# Replacements in a minibinder against a Deinococcus glyoxalase

The target is a glyoxalase from Deinococcus, possibly a single domain of it. The binder is a 90-residue miniprotein.

Target sequence: MTLLSGFDHMTIQAPHGYQSQARAFFGTFLELPELAHPPVVTERGGLWFGLLDGRQLHIAVCEPFAPLDIGHPALRCTDLDAVLARAAEYGVVAMPDTLLSPLRRAFLSDPWGNRLEIIERP

Starting binder: MKVKLDTDREAKLKIKQKSKDELDIKLKLRNKKDKSKWNTVEAKFDDKKSAKNKGVSLFYYYDEEDDMAVFVSAKIDDDGDISIKIKVVD

Co-folded model of the target and the binder:
């Protein structure tokens, strides 16, 4: 028996008024389903998005806002080329990175400058 | 200037260049079926401030009434020409 069983979610920060941009970027572009959440989360300005494995990405207001220098979440994809093609189609800059070759990955920035790593795990 | 997005939607796009590296972008959107209402979206593009997005500025908007997202990117090329890309997803 272990004391912990895995990730439940990761929270990233966004400035006040972020919700429309988050729905476009995380909901429409990244195709993450928006999740229902308790009224207290809504009242605090939070939004929750689901991942295919049942974990969640949460967004919370931070004022004043600044992105972290280094800290970031990494999200899995099964086909990085499809992610890169969609980014190009949507005008989203994606920066492929070969430091961990042969493992494939790319970095995105969300609308407010948070770093997101997309890592390919077929 | 007016931009036809599709058969049911239209947009007005206004671009004001603030400096050689900065643009103010104003986008107004409406459904042709409801011409009484424009949804206004504003963005600023600053090519020098995007360390990870050099040469491209992105603006994202989700319109809950029309259930659509609008993605606007802008680029100022080496010649100073401005190119704008608009993608609408519904």
């Amino acid at each position: 028996m272990t004391l912990l069983s895995g990730f439940d979610h990761m929270t990233i920060q966004a400035p006040h008024g972020y919700q429309s941009q988050a729905r476009a970027f995380f909901g429409t572009f990244l195709e993450l389903p928006e999740l229902a959440h308790p009224p207290v989360v809504t009242e605090r300005g939070g939004l929750w998005f689901g991942l295919l494995d049942g974990r969640q990405l949460h967004i919370a207001v931070c004022e004043p806002f600044a992105p972290l220098d280094i800290g970031h979440p990494a999200l899995r994809c099964t086909d990085l080329d499809a992610v890169l093609a969609r980014a190009a189609e949507y005008g989203v800059v994606a920066m492929p990175d070969t430091l961990l070759s042969p493992l494939r990955r790319a970095f995105l920035s969300d609308p407010w400058g948070n770093r997101l790593e997309i890592i390919e795990r077929p | 200037m007016k931009v036809k997005l599709d058969t049911d939607r239209e947009a007005k796009l206004k671009i004001k260049q603030k400096s050689k590296d900065e643009l103010d972008i104003k986008l107004k959107l409406r459904n042709k079926k409801d011409k009484s209402k424009w949804n206004t979206v504003e963005a600023k593009f600053d090519d020098k401030k995007s360390a990870k997005n050099k040469g491209v500025s992105l603006f994202y908007y989700y319109d809950e009434e029309d259930d659509m997202a609008v993605f606007v990117s802008a680029k100022i090329d080496d010649d100073g020409d401005i190119s704008i890309k608009i993608k609408v997803v519904d």

The site spans two helical stretches of the target, S20 to F29 and A88 to Y90, and loop residues including G91, V92, V93 and P111. It is largely hydrophobic, with charged R23 and E89 alongside, and the binder meets it mainly through three strands. All structures and effects are computed, not measured, by comparing predicted interfaces. Each trial modifies the working design, the best so far.

## Trial 1: V to M at position 56, K to F at position 85, V to L at position 89

Predicted binding is weaker, and no reliable pose emerges. In the starting binder, V56 touches target V93, K85 hydrogen-bonds to the backbone of target A88 and E89, and V89 rests on target T28 and Y90. Phenylalanine's side chain cannot donate those bonds, which may contribute.

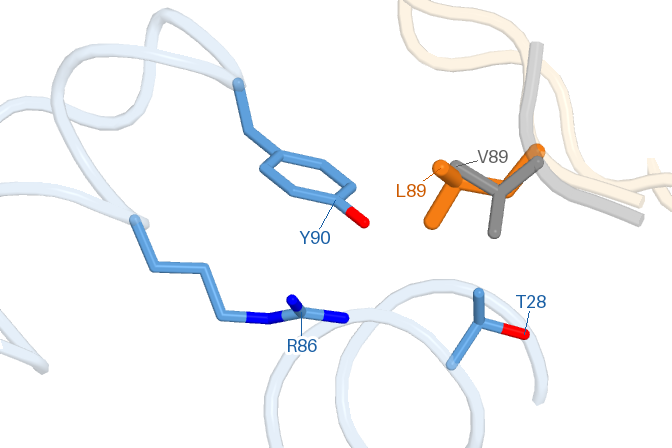
V to L at position 89 near target T28 and Y90, with the old side chain gray, the new one orange and the target blue. The close-ups each come from a single predicted structure, whose polar contacts are dashed; the text counts only contacts that most of the models share.

## Trial 2: V to I at position 56, Y to K at position 61, F to K at position 71

The set is computed to be unfavorable, with the binder's placement uncertain. Binder Y61 only grazes the target, but F71 lies against target A24, T28, F29 and Y90. A charge on this hydrophobic patch is a plausible cost.

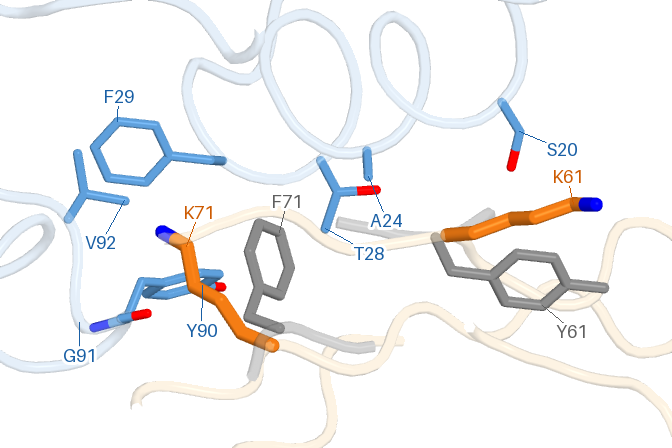
F to K at position 71 and Y to K at position 61, overlaid on the earlier pose near target S20, A24, F29 and Y90.

## Trial 3: Y to K at position 60, K to P at position 87, V to Q at position 89

The result is a predicted loss, without a dependable pose. The replacements remove the binder's Y60 ring from target Q21, A24, F25, V92 and P111, and its K87 salt bridge to target E89. Proline may also disturb the strand at 87.

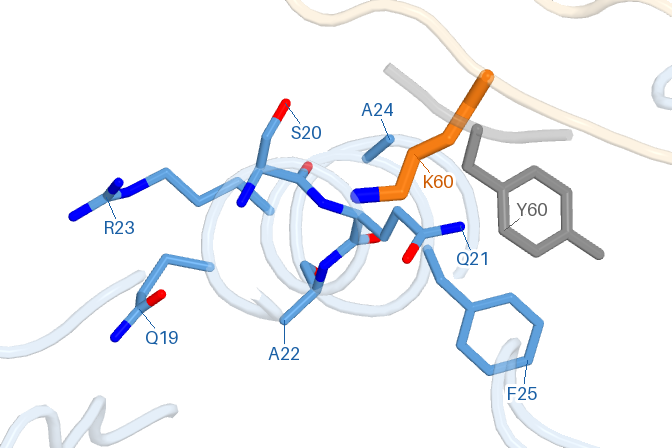
Y to K at position 60, overlaid on the earlier pose near target Q21, A24 and F25.

## Trial 4: K to Q at position 52, A to Y at position 69, K to N at position 87

The predicted effect is negative, and the complex is unresolved. Glutamine removes a like charge near target R115. However, tyrosine may crowd target A24 and T28, where binder A69 fits, and asparagine cannot keep the salt bridge.

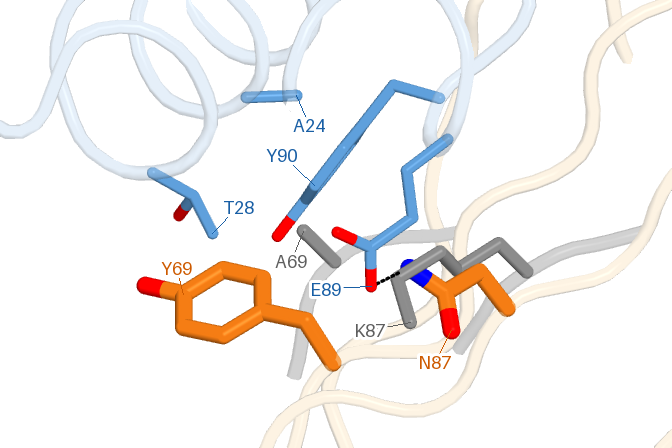
K to N at position 87 and A to Y at position 69, near target A24, T28, E89 and Y90.

## Trial 5: K to H at position 52, L to I at position 58, F to M at position 71

These give weaker predicted binding and no trustworthy pose. Binder L58, which contacts target G91 and V92, stays hydrophobic, as does position 71. Shape may therefore matter as well as hydrophobicity, though the histidine could also be responsible.

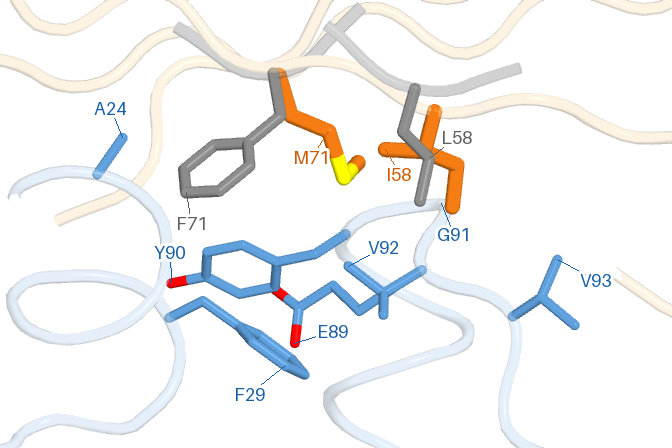
F to M at position 71 and L to I at position 58, overlaid on the earlier pose near target F29, Y90 and V92.

## Trial 6: F to H at position 71, S to H at position 73, K to H at position 87

The histidines bring a predicted loss, leaving the binding mode unclear. They make position 71 more polar, add bulk where binder S73 meets target G91, and probably forfeit the salt bridge.

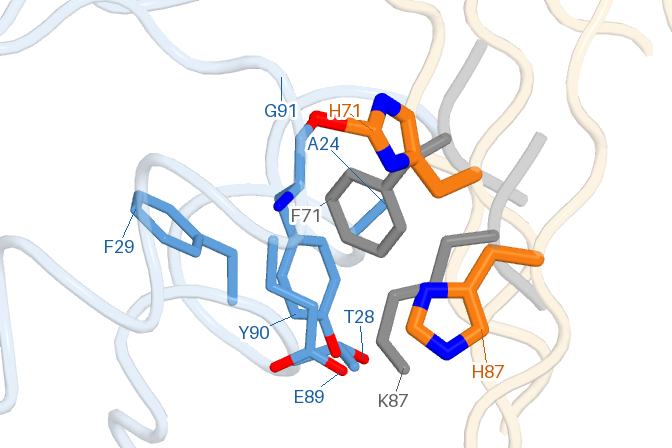
F to H at position 71 and K to H at position 87, near target F29, E89 and Y90.

## Trial 7: L to T at position 58, E to L at position 64, V to R at position 89

This combination is computed to be unfavorable, with no convincing pose. Binder E64 can no longer pair with target R23, and two hydrophobic contact residues turn polar or charged. Any of these could be costly. The starting binder remains the working design.

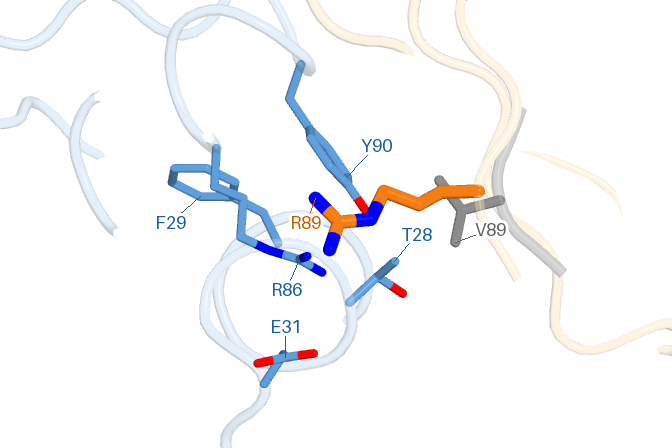
V to R at position 89, overlaid on the earlier pose near target T28, E31 and Y90.

## Trial 8: L to V at position 23, Y to P at position 60, S to D at position 83

The result is a large predicted gain. Binder positions 23 and 83 have no stable target contact before or after. P60 keeps the tyrosine's contacts with target Q21 and P111 but gives up A24, F25 and V92, while binder L58 now reaches F25. The compact ring may let the strand settle differently, although no replacement is tested alone. All three enter the working design.

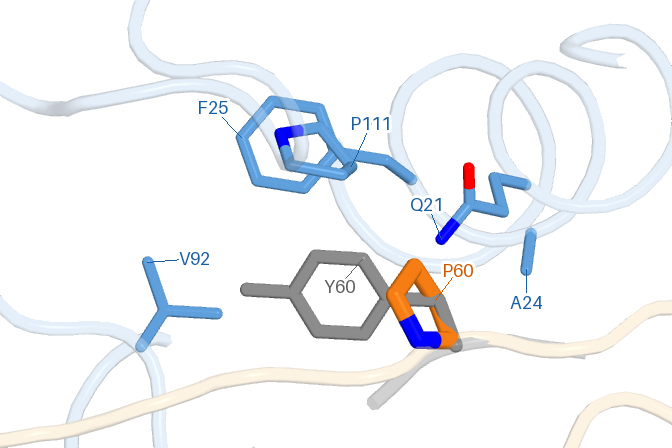
Y to P at position 60, near target Q21, F25 and P111.

## Trial 9: L to Q at position 58, Y to F at position 61, F to M at position 71

Predicted binding is much weaker, and the pose becomes unreliable. Binder Y61 is peripheral, but L58 now covers target F25 and V92. Making it polar while removing the F71 ring likely undermines both hydrophobic patches.

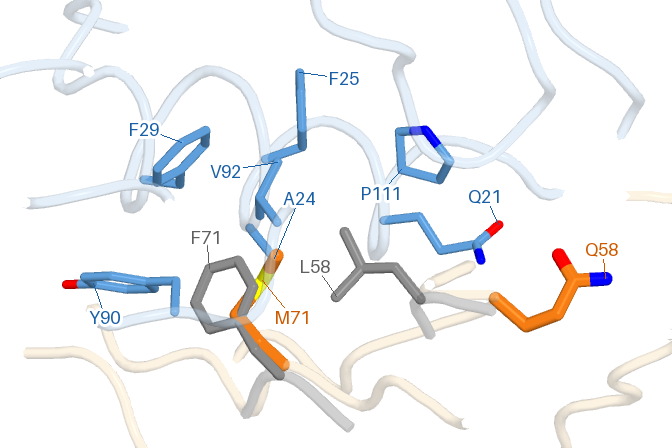
F to M at position 71 and L to Q at position 58, near target F25, F29, Y90 and V92.

## Trial 10: K to D at position 52

Reversing this charge has a negative predicted effect. Binder K52 only brushes target M95, and aspartate brushes M95 and S109. Elsewhere, binder K85 loses its hydrogen bond to the target's E89 backbone, so the cost may be indirect.

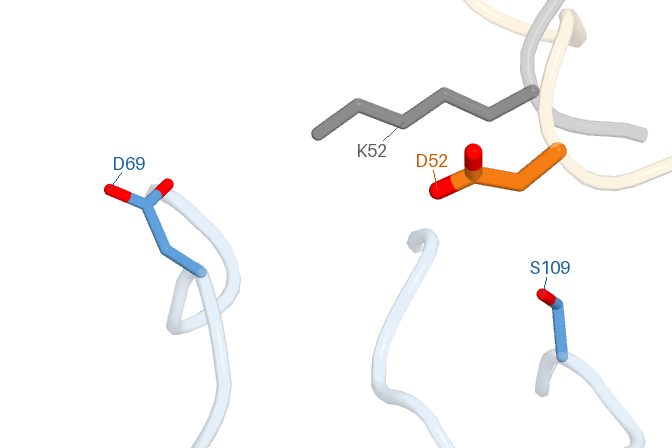
K to D at position 52, near target D69 and S109.

## Trial 11: S to D at position 36

This replacement is computed to be unfavorable. Neither residue holds a contact with the target. The same bond from binder K85 disappears, but the contacts do not show why.

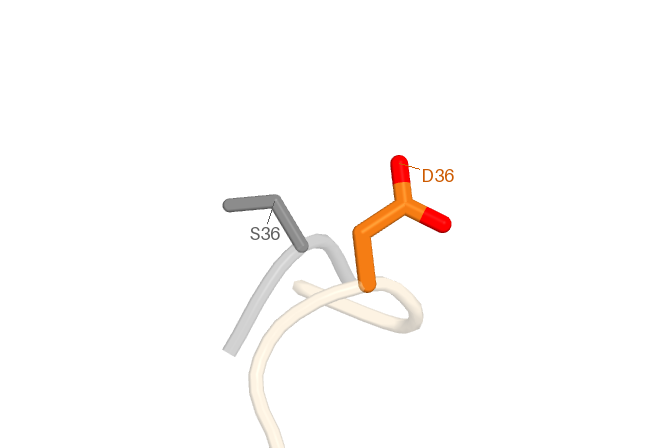
S to D at position 36, with the old binder overlaid on the new pose and no target residue nearby.

## Trial 12: A to S at position 11

Predicted binding is much stronger. Binder position 11 stays off the interface, yet a binder loop gains contacts: A51 meets target W112, and N53 touches target S109 and hydrogen-bonds to the target's V93 backbone. Binder Y62 loses its packing against target S20. The loop contacts may account for the gain, but how serine promotes them is unexplained. S11 joins the working design.

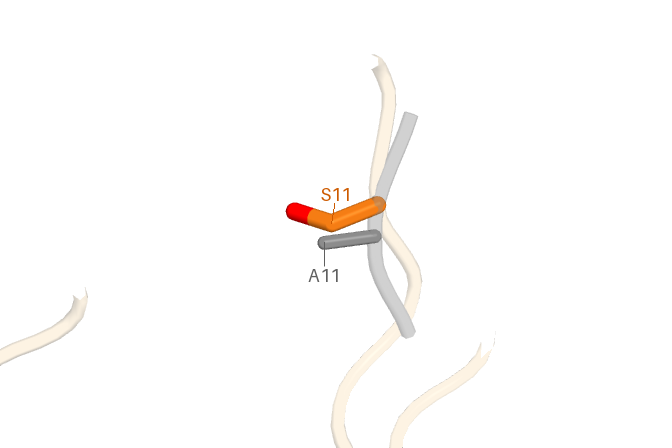
A to S at position 11, with no target residue close enough to draw.

## Trial 13: V to A at position 56

Shortening this side chain gives a predicted loss. Alanine no longer reaches target V93, binder N53 also releases V93, and binder A51 leaves target W112. Valine's hydrophobic contact appears to help hold the loop against the target.

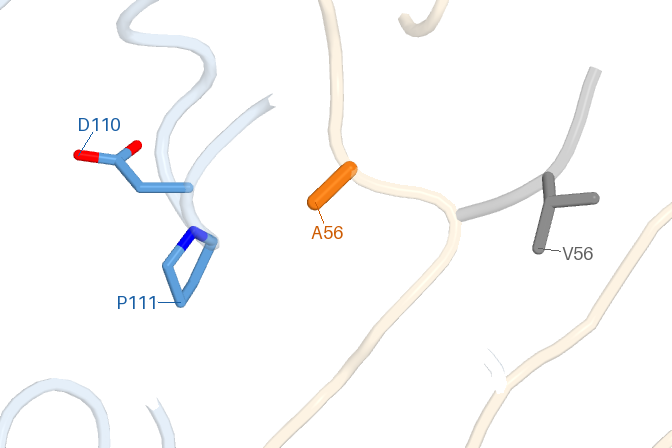
V to A at position 56 near target D110 and P111, with the old binder overlaid on the new pose.

## Trial 14: K to F at position 87

The predicted effect is negative. Phenylalanine still lies against target E89 and Y90 but cannot form the salt bridge, and the binder's A51 and N53 also lose contacts. This suggests that lysine's charge matters beyond its packing.

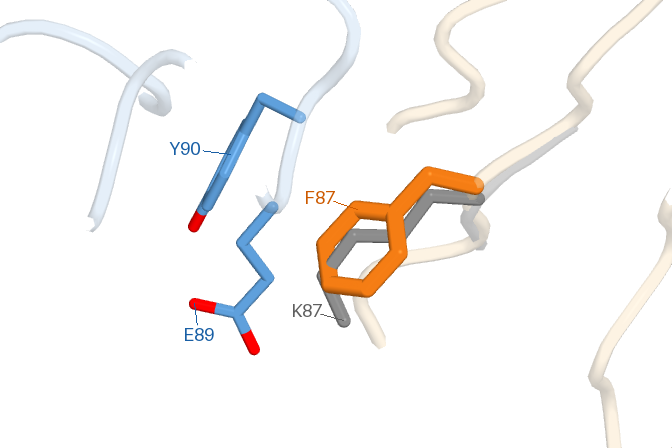
K to F at position 87, beside target E89 and Y90.

## Trial 15: P to F at position 60, Y to V at position 61, Y to V at position 62

A large predicted loss follows, and the pose shifts. Binder F60 only skims target A24, leaving Q21 and P111. Binder V62 loses the tyrosine's backbone hydrogen bond to target S20 and its packing on R23 and A24. The binder finds other contacts, V61 with target S20 and A24, F59 with F25 and P111, and S57 with the G91 backbone. These apparently cannot compensate, especially as its loop releases target V93 and W112.

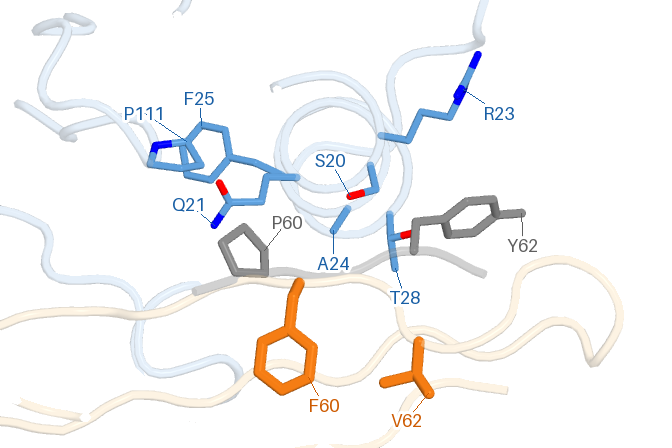
P to F at position 60 and Y to V at position 62, near target S20, Q21, R23 and P111.

## Trial 16: A to H at position 51, N to G at position 53, P to S at position 60

Together these are computed to be strongly unfavorable. Binder H51 touches target P67 instead of W112, and G53 loses the asparagine's hold on target V93 and S109. Binder S60 trades proline's packing for a hydrogen bond to the target's Q21 backbone, while L58 loses target V92. A new backbone bond between binder Y62 and target S20 seems too little to offset these losses.

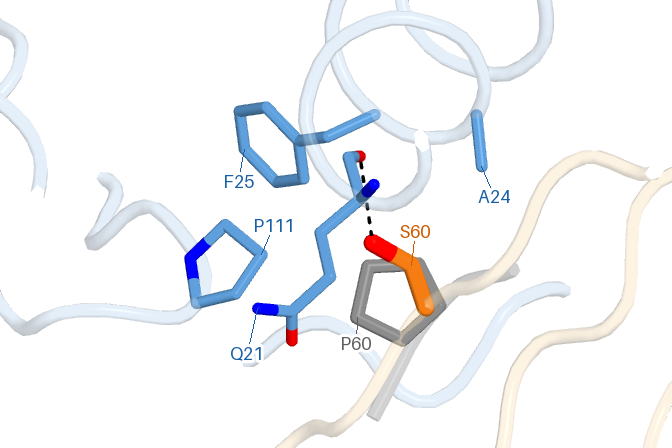
P to S at position 60, near target Q21, F25 and P111.

## What this target wants from a binder

The best design comes from trial 12 and carries V23, P60, D83 and S11. Its predicted binding is much stronger than the starting binder's, and its interface is modelled with confidence.

Final binder: MKVKLDTDRESKLKIKQKSKDEVDIKLKLRNKKDKSKWNTVEAKFDDKKSAKNKGVSLFPYYDEEDDMAVFVSAKIDDDGDIDIKIKVVD

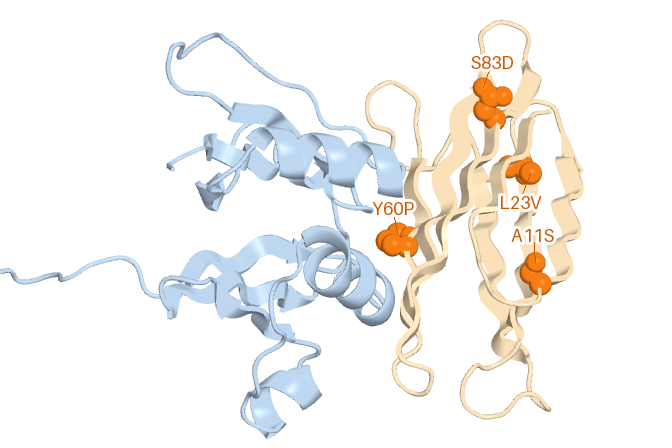
The final complex, with the target pale blue, the binder pale orange and the replaced side chains as orange spheres.

The predictions favor a hydrophobic center: binder L58 on target F25 and V92, P60 on Q21 and P111, and F71 on A24, T28, F29 and Y90, flanked by small A69, S73 and V89. Binder Y62 covers target R23 and A24. These preferences are tentative, since the positions change only in groups.

At the edges, the predictions favor binder K87 paired with target E89, K85 and N53 donating hydrogen bonds to the target backbone, V56 on target V93 and A51 on target W112. Single replacements support valine over alanine at 56, lysine over phenylalanine at 87 and, away from the interface, serine over alanine at 11. They argue against aspartate at 36 or 52, and the grouped trials suggest avoiding polar or charged side chains at 58, 71 and 89.